A binder for this staphylococcal TetR family regulatory protein faced a problem of mixed chemistry. The largely helical site set aromatic and aliphatic side chains among charged and polar ones, so any greasy surface had to be covered without stranding neighbouring groups that needed water or hydrogen bonds.

The target sequence was: MRRDALENRKRIEDCARQLFAEEGVENVSMNQISKTLGIGMATLYRNFEDKQALCYQLIQNDFSELFKDMHTILEDNKRNKEEKLEVLLVRFLNFKNTHKDLLRCVEGNKKRVSFKQQPAYKELFNIFYEVLKNDEDLTWNTFKTDMFLNSLTTNMYQFQLEERGLTDVQLKQYLLRMFK

The starting design, a 76-residue minibinder, was: MFSRFFKAFLKIDRGEQEYRRLRRRRGDDDPDVDDEFEDLMRRSLTPEEFALFLSVRANGGDMRDLFLSFLAEFFL

The predicted pose of the binder on its target:
């Protein structure tokens, strides 16, 4: 990719992020982004085929930051494993809450691909495994980590809030208590 | 185990974005684009990463599909 094309992608991403923050993701069009930047619609679409592709890239960038932050937490020598687990869980849950609108933008893509081979799942698993593992064997600690992560899936998390009536605070506290 | 798995994802996803961009410029039926893409991936990826790339592509998917599936499972 040529350097000037790479700079245009960054300019589009930064402009979109600013407009999304100011006006809401739902309310910003590709045309509005092109007008704000002073570029043609053809130039915009050469970089991002649609708004979903743009939202996808912003989510991917923010996920890269999330995992970078999580690795920083793992390397913090001033926290024990229980403290790390809490900070990691809070950071993960906060990402969900702060990205609802961007996530909704990409939601129209259905998927039924096996998640066990997912690079993102493997990364998440390894991060939480380091703070959840104990003196038990590998099979037990793998199971423990998988169960913790499955409790964070949208279906399971929403079931506790909507059907069981837990608050976000209660659910977090129960997960930390169960998986210490 | 710092970010090794997500680094692999980002490398492959970036390559796949380049492929889609080339397709938009050169058309869906230019066979040289497929060969150029595979050569790019072979040169850019470790053997383990390239095997992952090939496995996903053989099943008709791409890294974007995998990541969107992950997002759907955990965030949507």
């Amino acid at each position: 990719m040529r350097r000037d094309a790479l700079e245009n992608r960054k300019r589009i991403e930064d402009c979109a992020r600013q407009l999304f923050a100011e006006e809401g993701v739902e309310n910003v069009s590709m045309n509005q982004i092109s007008k704000t930047l002073g570029i043609g619609m053809a130039t915009l679409y050469r970089n991002f085929e649609d708004k979903q592709a743009l939202c996808y890239q912003l989510i991917q960038n923010d996920f890269s930051e999330l995992f970078k932050d999580m690795h920083t937490i793992l390397e913090d020598n001033k926290r024990n494993k229980e403290e790390k687990l809490e900070v990691l869980l809070v950071r993960f849950l906060n990402f969900k809450n702060t990205h609802k609108d961007l996530l909704r933008c990409v939601e129209g893509n259905k998927k039924r691909v096996s998640f066990k081979q997912q690079p993102a799942y493997k990364e998440l698993f390894n991060i939480f495994y380091e703070v959840l593992k104990n003196d038990e064997d590998l099979t037990w600690n793998t199971f423990k980590t998988d169960m913790f992560l499955n409790s964070l899936t949208t279906n399971m998390y929403q079931f506790q809030l909507e059907e069981r009536g837990l608050t976000d605070v209660q659910l977090k506290q129960y997960l930390l208590r169960m998986f210490k | 185990m710092f970010s090794r798995f997500f680094k692999a994802f980002l490398k492959i996803d970036r390559g796949e974005q380049e492929y889609r961009r080339l397709r938009r410029r050169r058309g869906d039926d230019d066979p040289d684009v497929d060969d150029e893409f595979e050569d790019l991936m072979r040169r850019s990826l470790t053997p383990e990463e390239f095997a992952l790339f090939l496995s996903v592509r053989a099943n008709g998917g791409d890294m974007r599909d995998l990541f969107l599936s992950f997002l759907a499972e955990f965030f949507l």

Every structure and binding verdict here came from computation rather than experiment. Each mutant was compared with its parent, the best design up to that point, and its replacements were kept only if predicted binding improved.

Under F9Q with E73Y, the binder's predicted affinity moved sharply downward. In the parent, F9 in helix 1 lay against target Q60 and P119, while E73 in helix 4 touched target T153 and shared a backbone hydrogen bond with T154. The mutant could not be placed reliably, so neither replacement could be singled out.

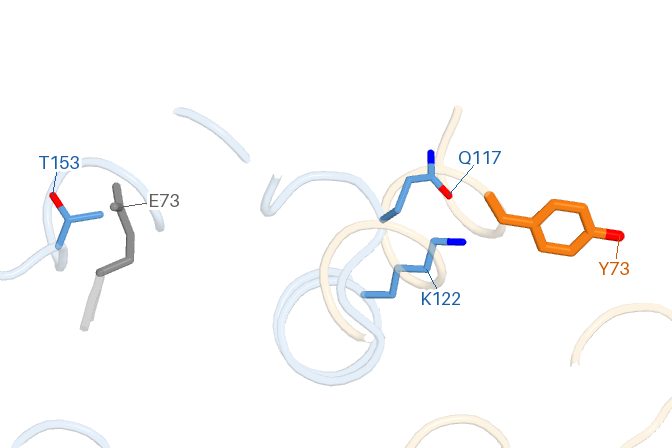
E73Y is overlaid on the parent's pose near target Q117, K122 and T153, with the old side chain gray, the new one orange and target residues blue. Each close-up shows one of several predicted models, with close polar atoms joined by dashes; the text follows the consensus of the predictions, so the two can differ.

What S69G with E73K produced was far weaker predicted binding. Binder S69 had hydrogen-bonded to the backbone of target V113. Glycine removed that hydroxyl and may have loosened the helix, while lysine reversed a charge, but no trustworthy complex emerged to distinguish these explanations.

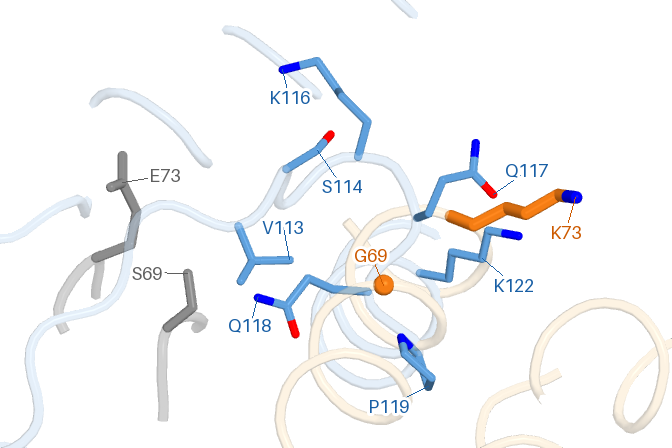
S69G and E73K are overlaid on the parent's pose beside target V113, K116, Q118 and K122.

I'd call R64M with L68Q a heavy loser for predicted binding. Both original side chains had leaned on target Y56, and the leucine also reached target V106 and N109. Losing that packing was a plausible cause, although the mutant's position remained uncertain.

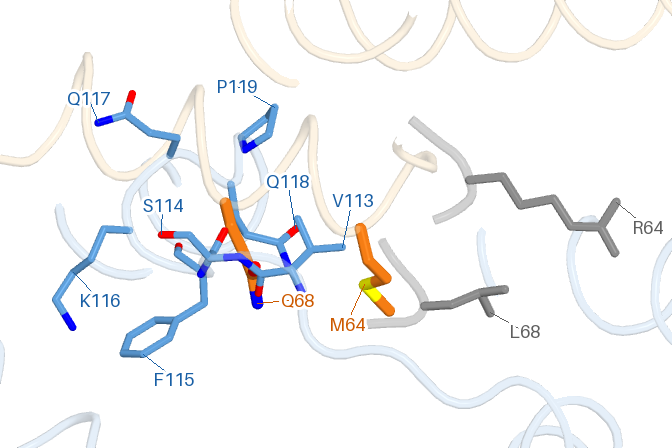
R64M and L68Q are overlaid on the parent's pose alongside target residues V113 through P119.

When R21H and F70V were introduced, the modelled complex was weaker. Binder position 21 went from no steady contact to grazing target R46. Binder F70 had nestled among target F63, Q118, A120, Y121 and L124, whereas valine reached only Q118 and A120. I suspected the lost ring, though the pair did not isolate it.

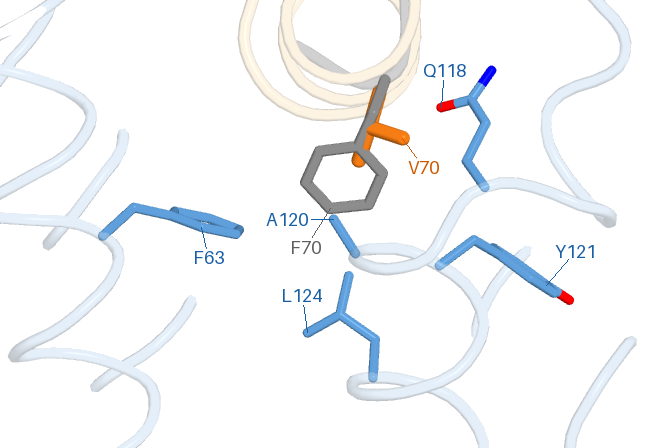
F70V is shown with target F63, Q118, A120, Y121 and L124.

For F70T alone, the consequence was that predicted binding worsened greatly. Threonine hydrogen-bonded to target Q118 and still touched A120 and Y121, but let go of F63 and L124. A polar bond apparently could not substitute for a phenyl ring fitted into this hydrophobic pocket.

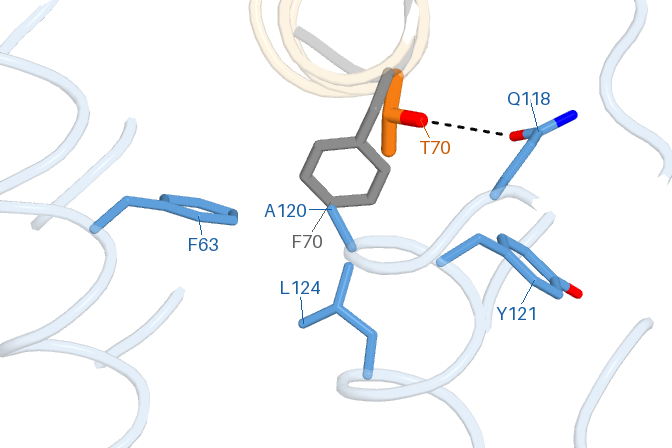
F70T is shown among target F63, Q118, A120, Y121 and L124.

The F5V mutant's predicted binding was on par with the parent's. Valine kept the packing against target P119 and K122 and the backbone hydrogen bond to E123, giving up the packing on E123. The ring seemed dispensable here, but without a gain the replacement was dropped.

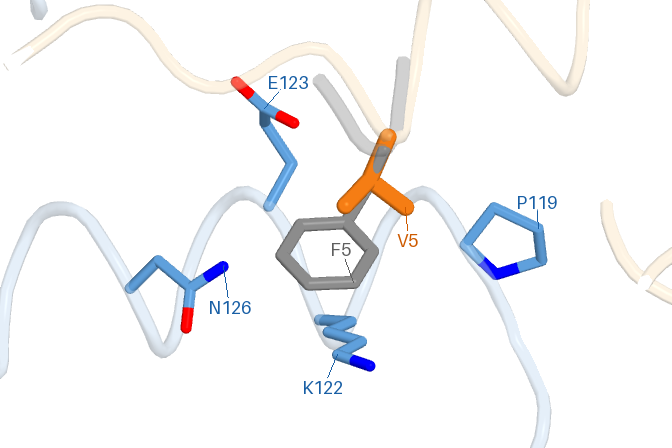
F5V is shown beside target P119, K122, E123 and N126.

Under R4L, the computed affinity did not appreciably move. Arginine had only brushed target E123, and leucine merely skimmed target H71 and E123, so the position was probably too peripheral for its charge to matter.

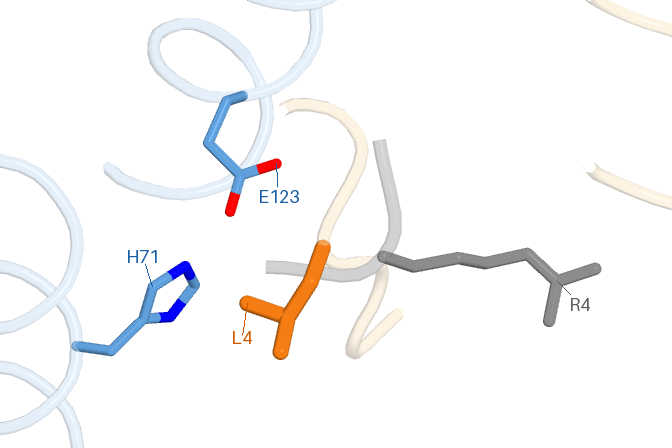
R4L is shown near target H71 and E123.

What L10S produced was much weaker modelled binding. Binder L10 had rested on target Q60, whereas serine made no lasting contact, and nearby binder F6 lost its packing and backbone hydrogen bond with target E123. The leucine may have helped seat helix 1, giving it more influence than its modest contact suggested.

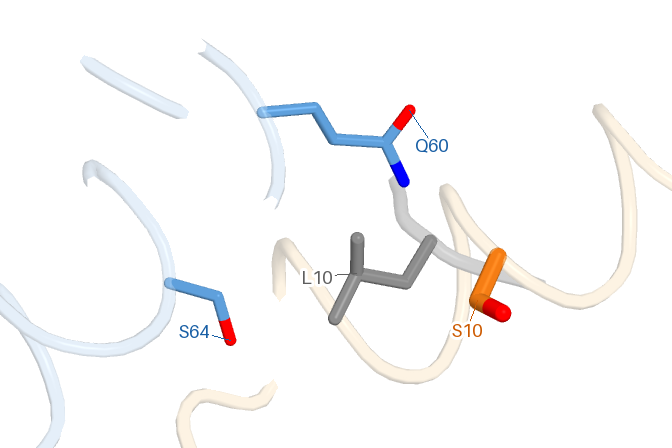
L10S is shown with target Q60 and S64.

I'd call F70W with F75W a loser by a wide margin for predicted binding. Binder F75 had sat among target F63, F92, F95, K96 and L103, sharing target F63 with binder F70. The larger indoles may have overfilled these adjoining pockets, but there was no dependable pose to confirm a clash.

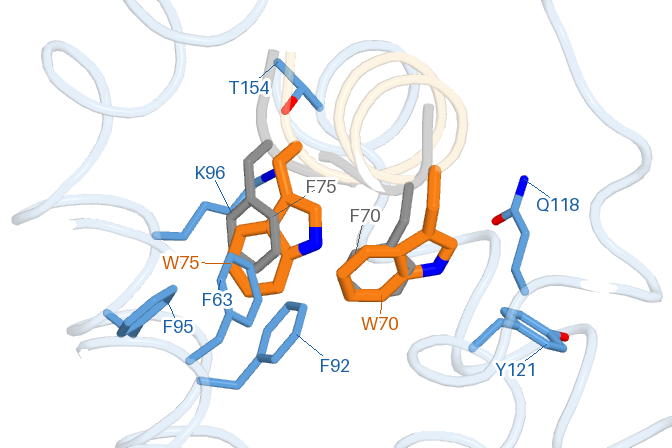
F70W and F75W are shown with target F63, F92, F95, K96 and Y121.

When F70M was introduced, the predicted complex was far weaker. Methionine abandoned the phenylalanine's pocket to touch only target P119, and the whole binder shifted. Taken with the other replacements here, this suggested that the pocket needed the size and flat shape of a phenyl ring as well as hydrophobicity.

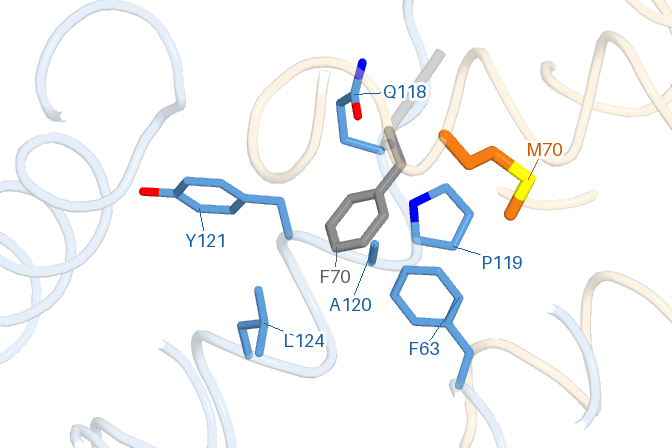
F70M is shown with target F63, P119, Y121 and L124.

For F67L, the consequence was that predicted binding improved, and this mutant became the parent. The binder's phenylalanine had touched target Y56, I59, F63 and A120; leucine kept Y56 and F63 and picked up Q60. Elsewhere, binder R24 gained a hydrogen bond to the backbone of target Y45, while binder F6 lost some contacts. The smaller side chain perhaps let the helices settle better, though the contacts gave no clear explanation.

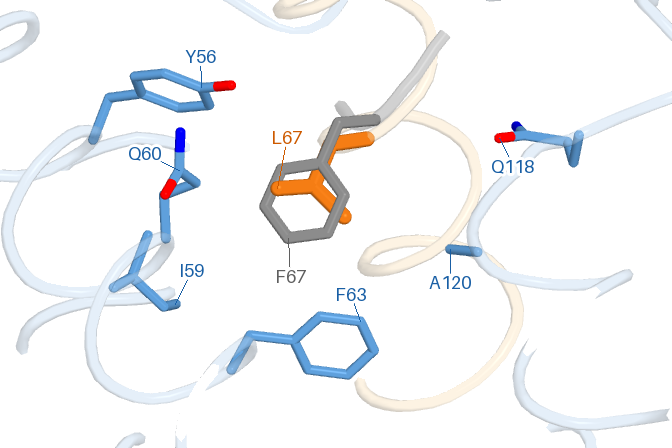
Binder F67L is shown against target Y56, I59, Q60, F63 and A120.

The mutant carrying F5Y and F75M was predicted to bind far more weakly than this new parent, and had no reliable placement. Binder F5 had touched target K122, while binder F75 had met target F63, F92, F95 and K96. Since position 5 had tolerated valine, I suspected the loss of aromatic packing at 75, without being able to clear the tyrosine.

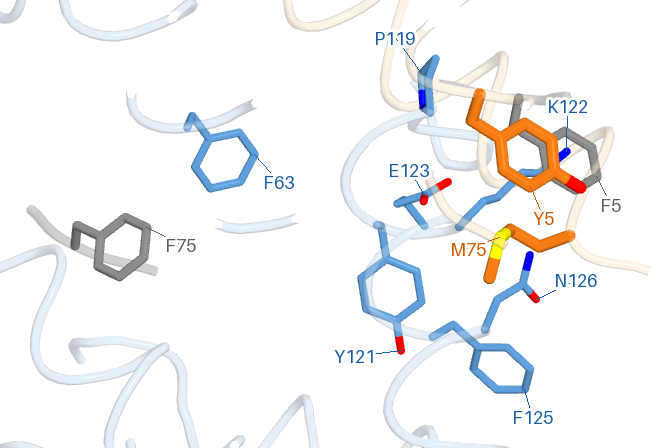
F5Y and F75M are overlaid on the parent's pose near target F63, P119, Y121 and K122.

Under L66I, the expected affinity fell steeply. Leucine had spanned target V113, F115, Q118 and P119, with a backbone hydrogen bond to Q118; isoleucine retained only the packing on Q118. The two being isomers, the likely difficulty was shape, with a branch closer to the backbone fitting this stretch poorly.

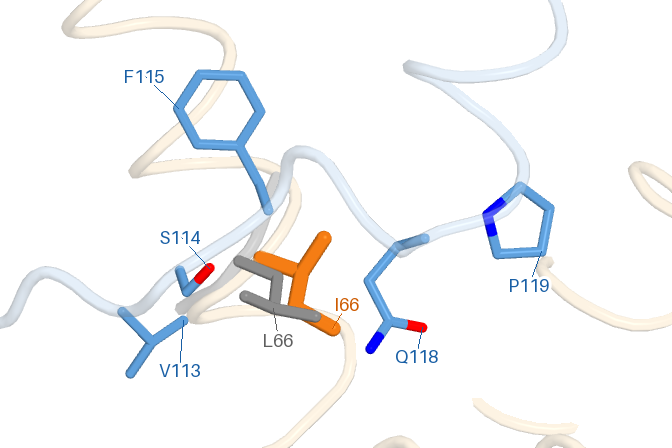
L66I is shown beside target V113, F115, Q118 and P119.

What S3M with F6W produced was tighter predicted binding, and both were carried forward with F67L. Binder S3 had hydrogen-bonded to target E123, whereas methionine lay along target S64, F67, K68 and H71. Tryptophan kept the old ring's contacts with target S64, F67, A120 and E123, and added Q60 and F63, a hydrogen bond to S64 and a backbone one to E123. Fuller coverage of this target helix probably helped, but the credit could not be divided.

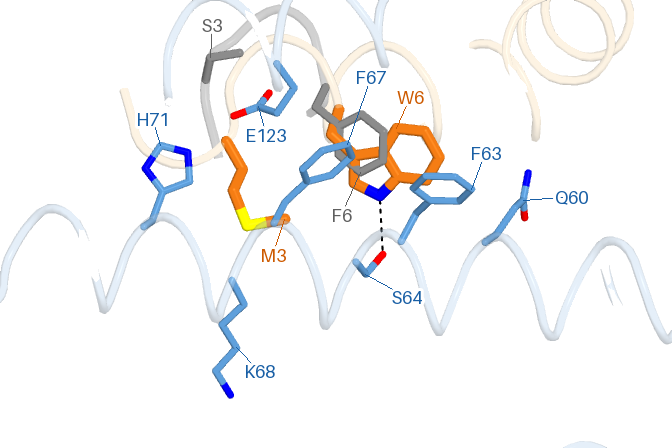
S3M and F6W are shown with target Q60, F63, S64, F67, K68, H71 and E123.

I'd call F74Q a severe loser for predicted binding. The parent's ring had packed against target Y121, L149, L152 and T153, with backbone hydrogen bonds to K96 and T154. A polar amide presumably suited that mostly greasy patch badly, though the mutant gave no credible pose to inspect.

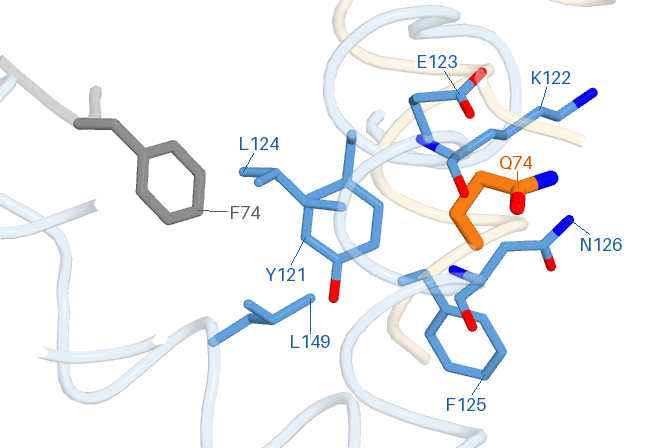
F74Q is overlaid on the parent's pose near target Y121, L124, F125 and L149.

When M3F was introduced, the computed complex was weaker. Phenylalanine still met target F67, K68 and H71 but missed S64, and neighbouring binder F2 lost target K68. Flexible methionine seemed to follow this surface better than a rigid ring.

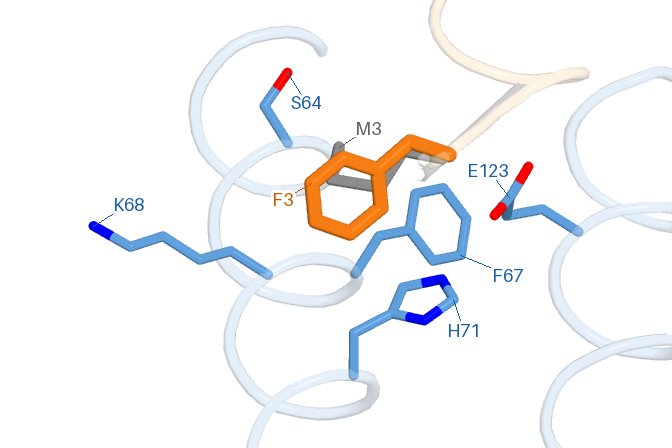
M3F is shown against target S64, F67, K68 and H71.

For E18L with F75M, the consequence was that predicted binding worsened drastically, leaving the pose unresolved. Binder E18 had made no steady target contact, whereas binder F75 had filled the pocket lined by target F63, F92, F95 and L103. This second setback involving F75M strengthened my suspicion of it, although it was never tested alone.

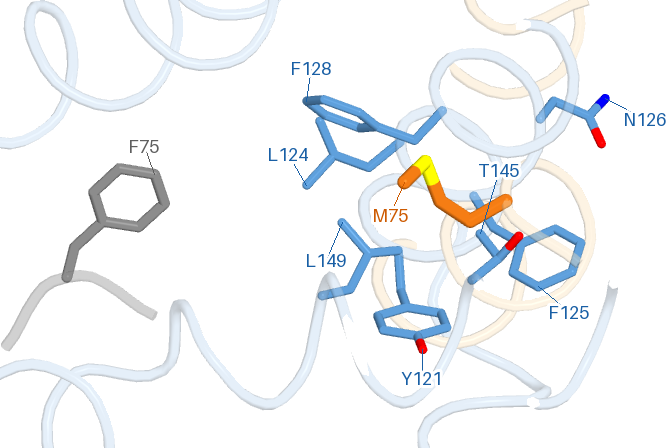
F75M is overlaid on the parent's pose near target Y121, L124, F125, F128 and L149.

The mutant carrying L71I and E73D was about level with the parent in predicted binding, and was not kept. Isoleucine preserved the contacts with target F63 and L103. Aspartate retained the packing on target F115 and the backbone bond to T154, trading contact with T153 for a hydrogen bond to Q118. Both conservative replacements appeared to preserve what mattered.

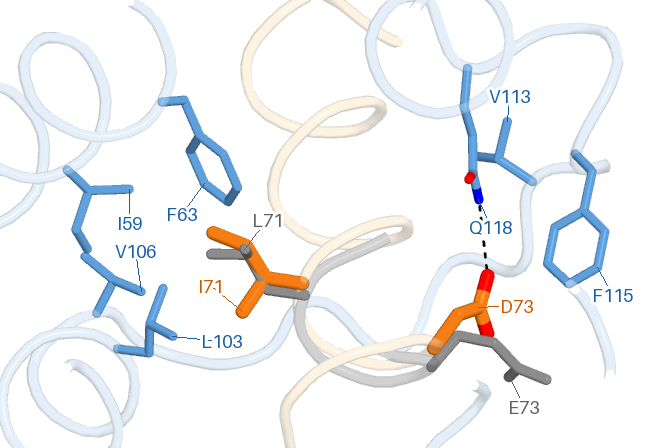
L71I and E73D are shown with target F63, L103, F115 and Q118.

The best design overall carried S3M, F6W and F67L, had a confidently modelled interface, and was predicted to bind better than the start. Its sequence was: MFMRFWKAFLKIDRGEQEYRRLRRRRGDDDPDVDDEFEDLMRRSLTPEEFALFLSVRANGGDMRDLLLSFLAEFFL

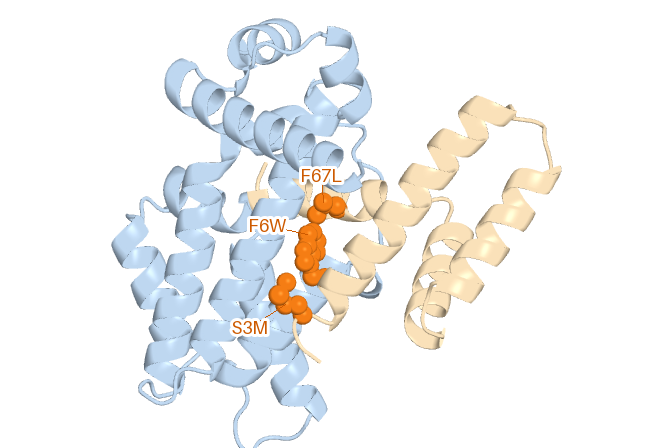
The whole final complex is shown with the target pale blue, the binder pale orange and the side chains changed by S3M, F6W and F67L as orange spheres.

The predictions favored a closely fitted hydrophobic face on binder helix 4: phenylalanine at 70 against target F63, Y121 and L124, at 74 against target L149 and L152, and probably at 75 against target F92 and F95. They preferred leucine at binder positions 66 and 67, and accepted leucine or isoleucine at 71 and either acidic residue at 73. At the binder's other end, they favored M3 together with W6 along the target helix bearing S64 and F67, with binder L10 resting on target Q60, while binder positions 4 and 5 were more forgiving.

They argued against polar side chains at binder positions 10, 70 and 74, isoleucine at 66, phenylalanine in place of methionine at 3, and a flexible chain in place of the ring at 70. Less certainly, because those replacements came in pairs, they also discouraged enlarging the rings at 70 and 75, abandoning the acid at 73, or disturbing binder F9, R64, L68 and S69.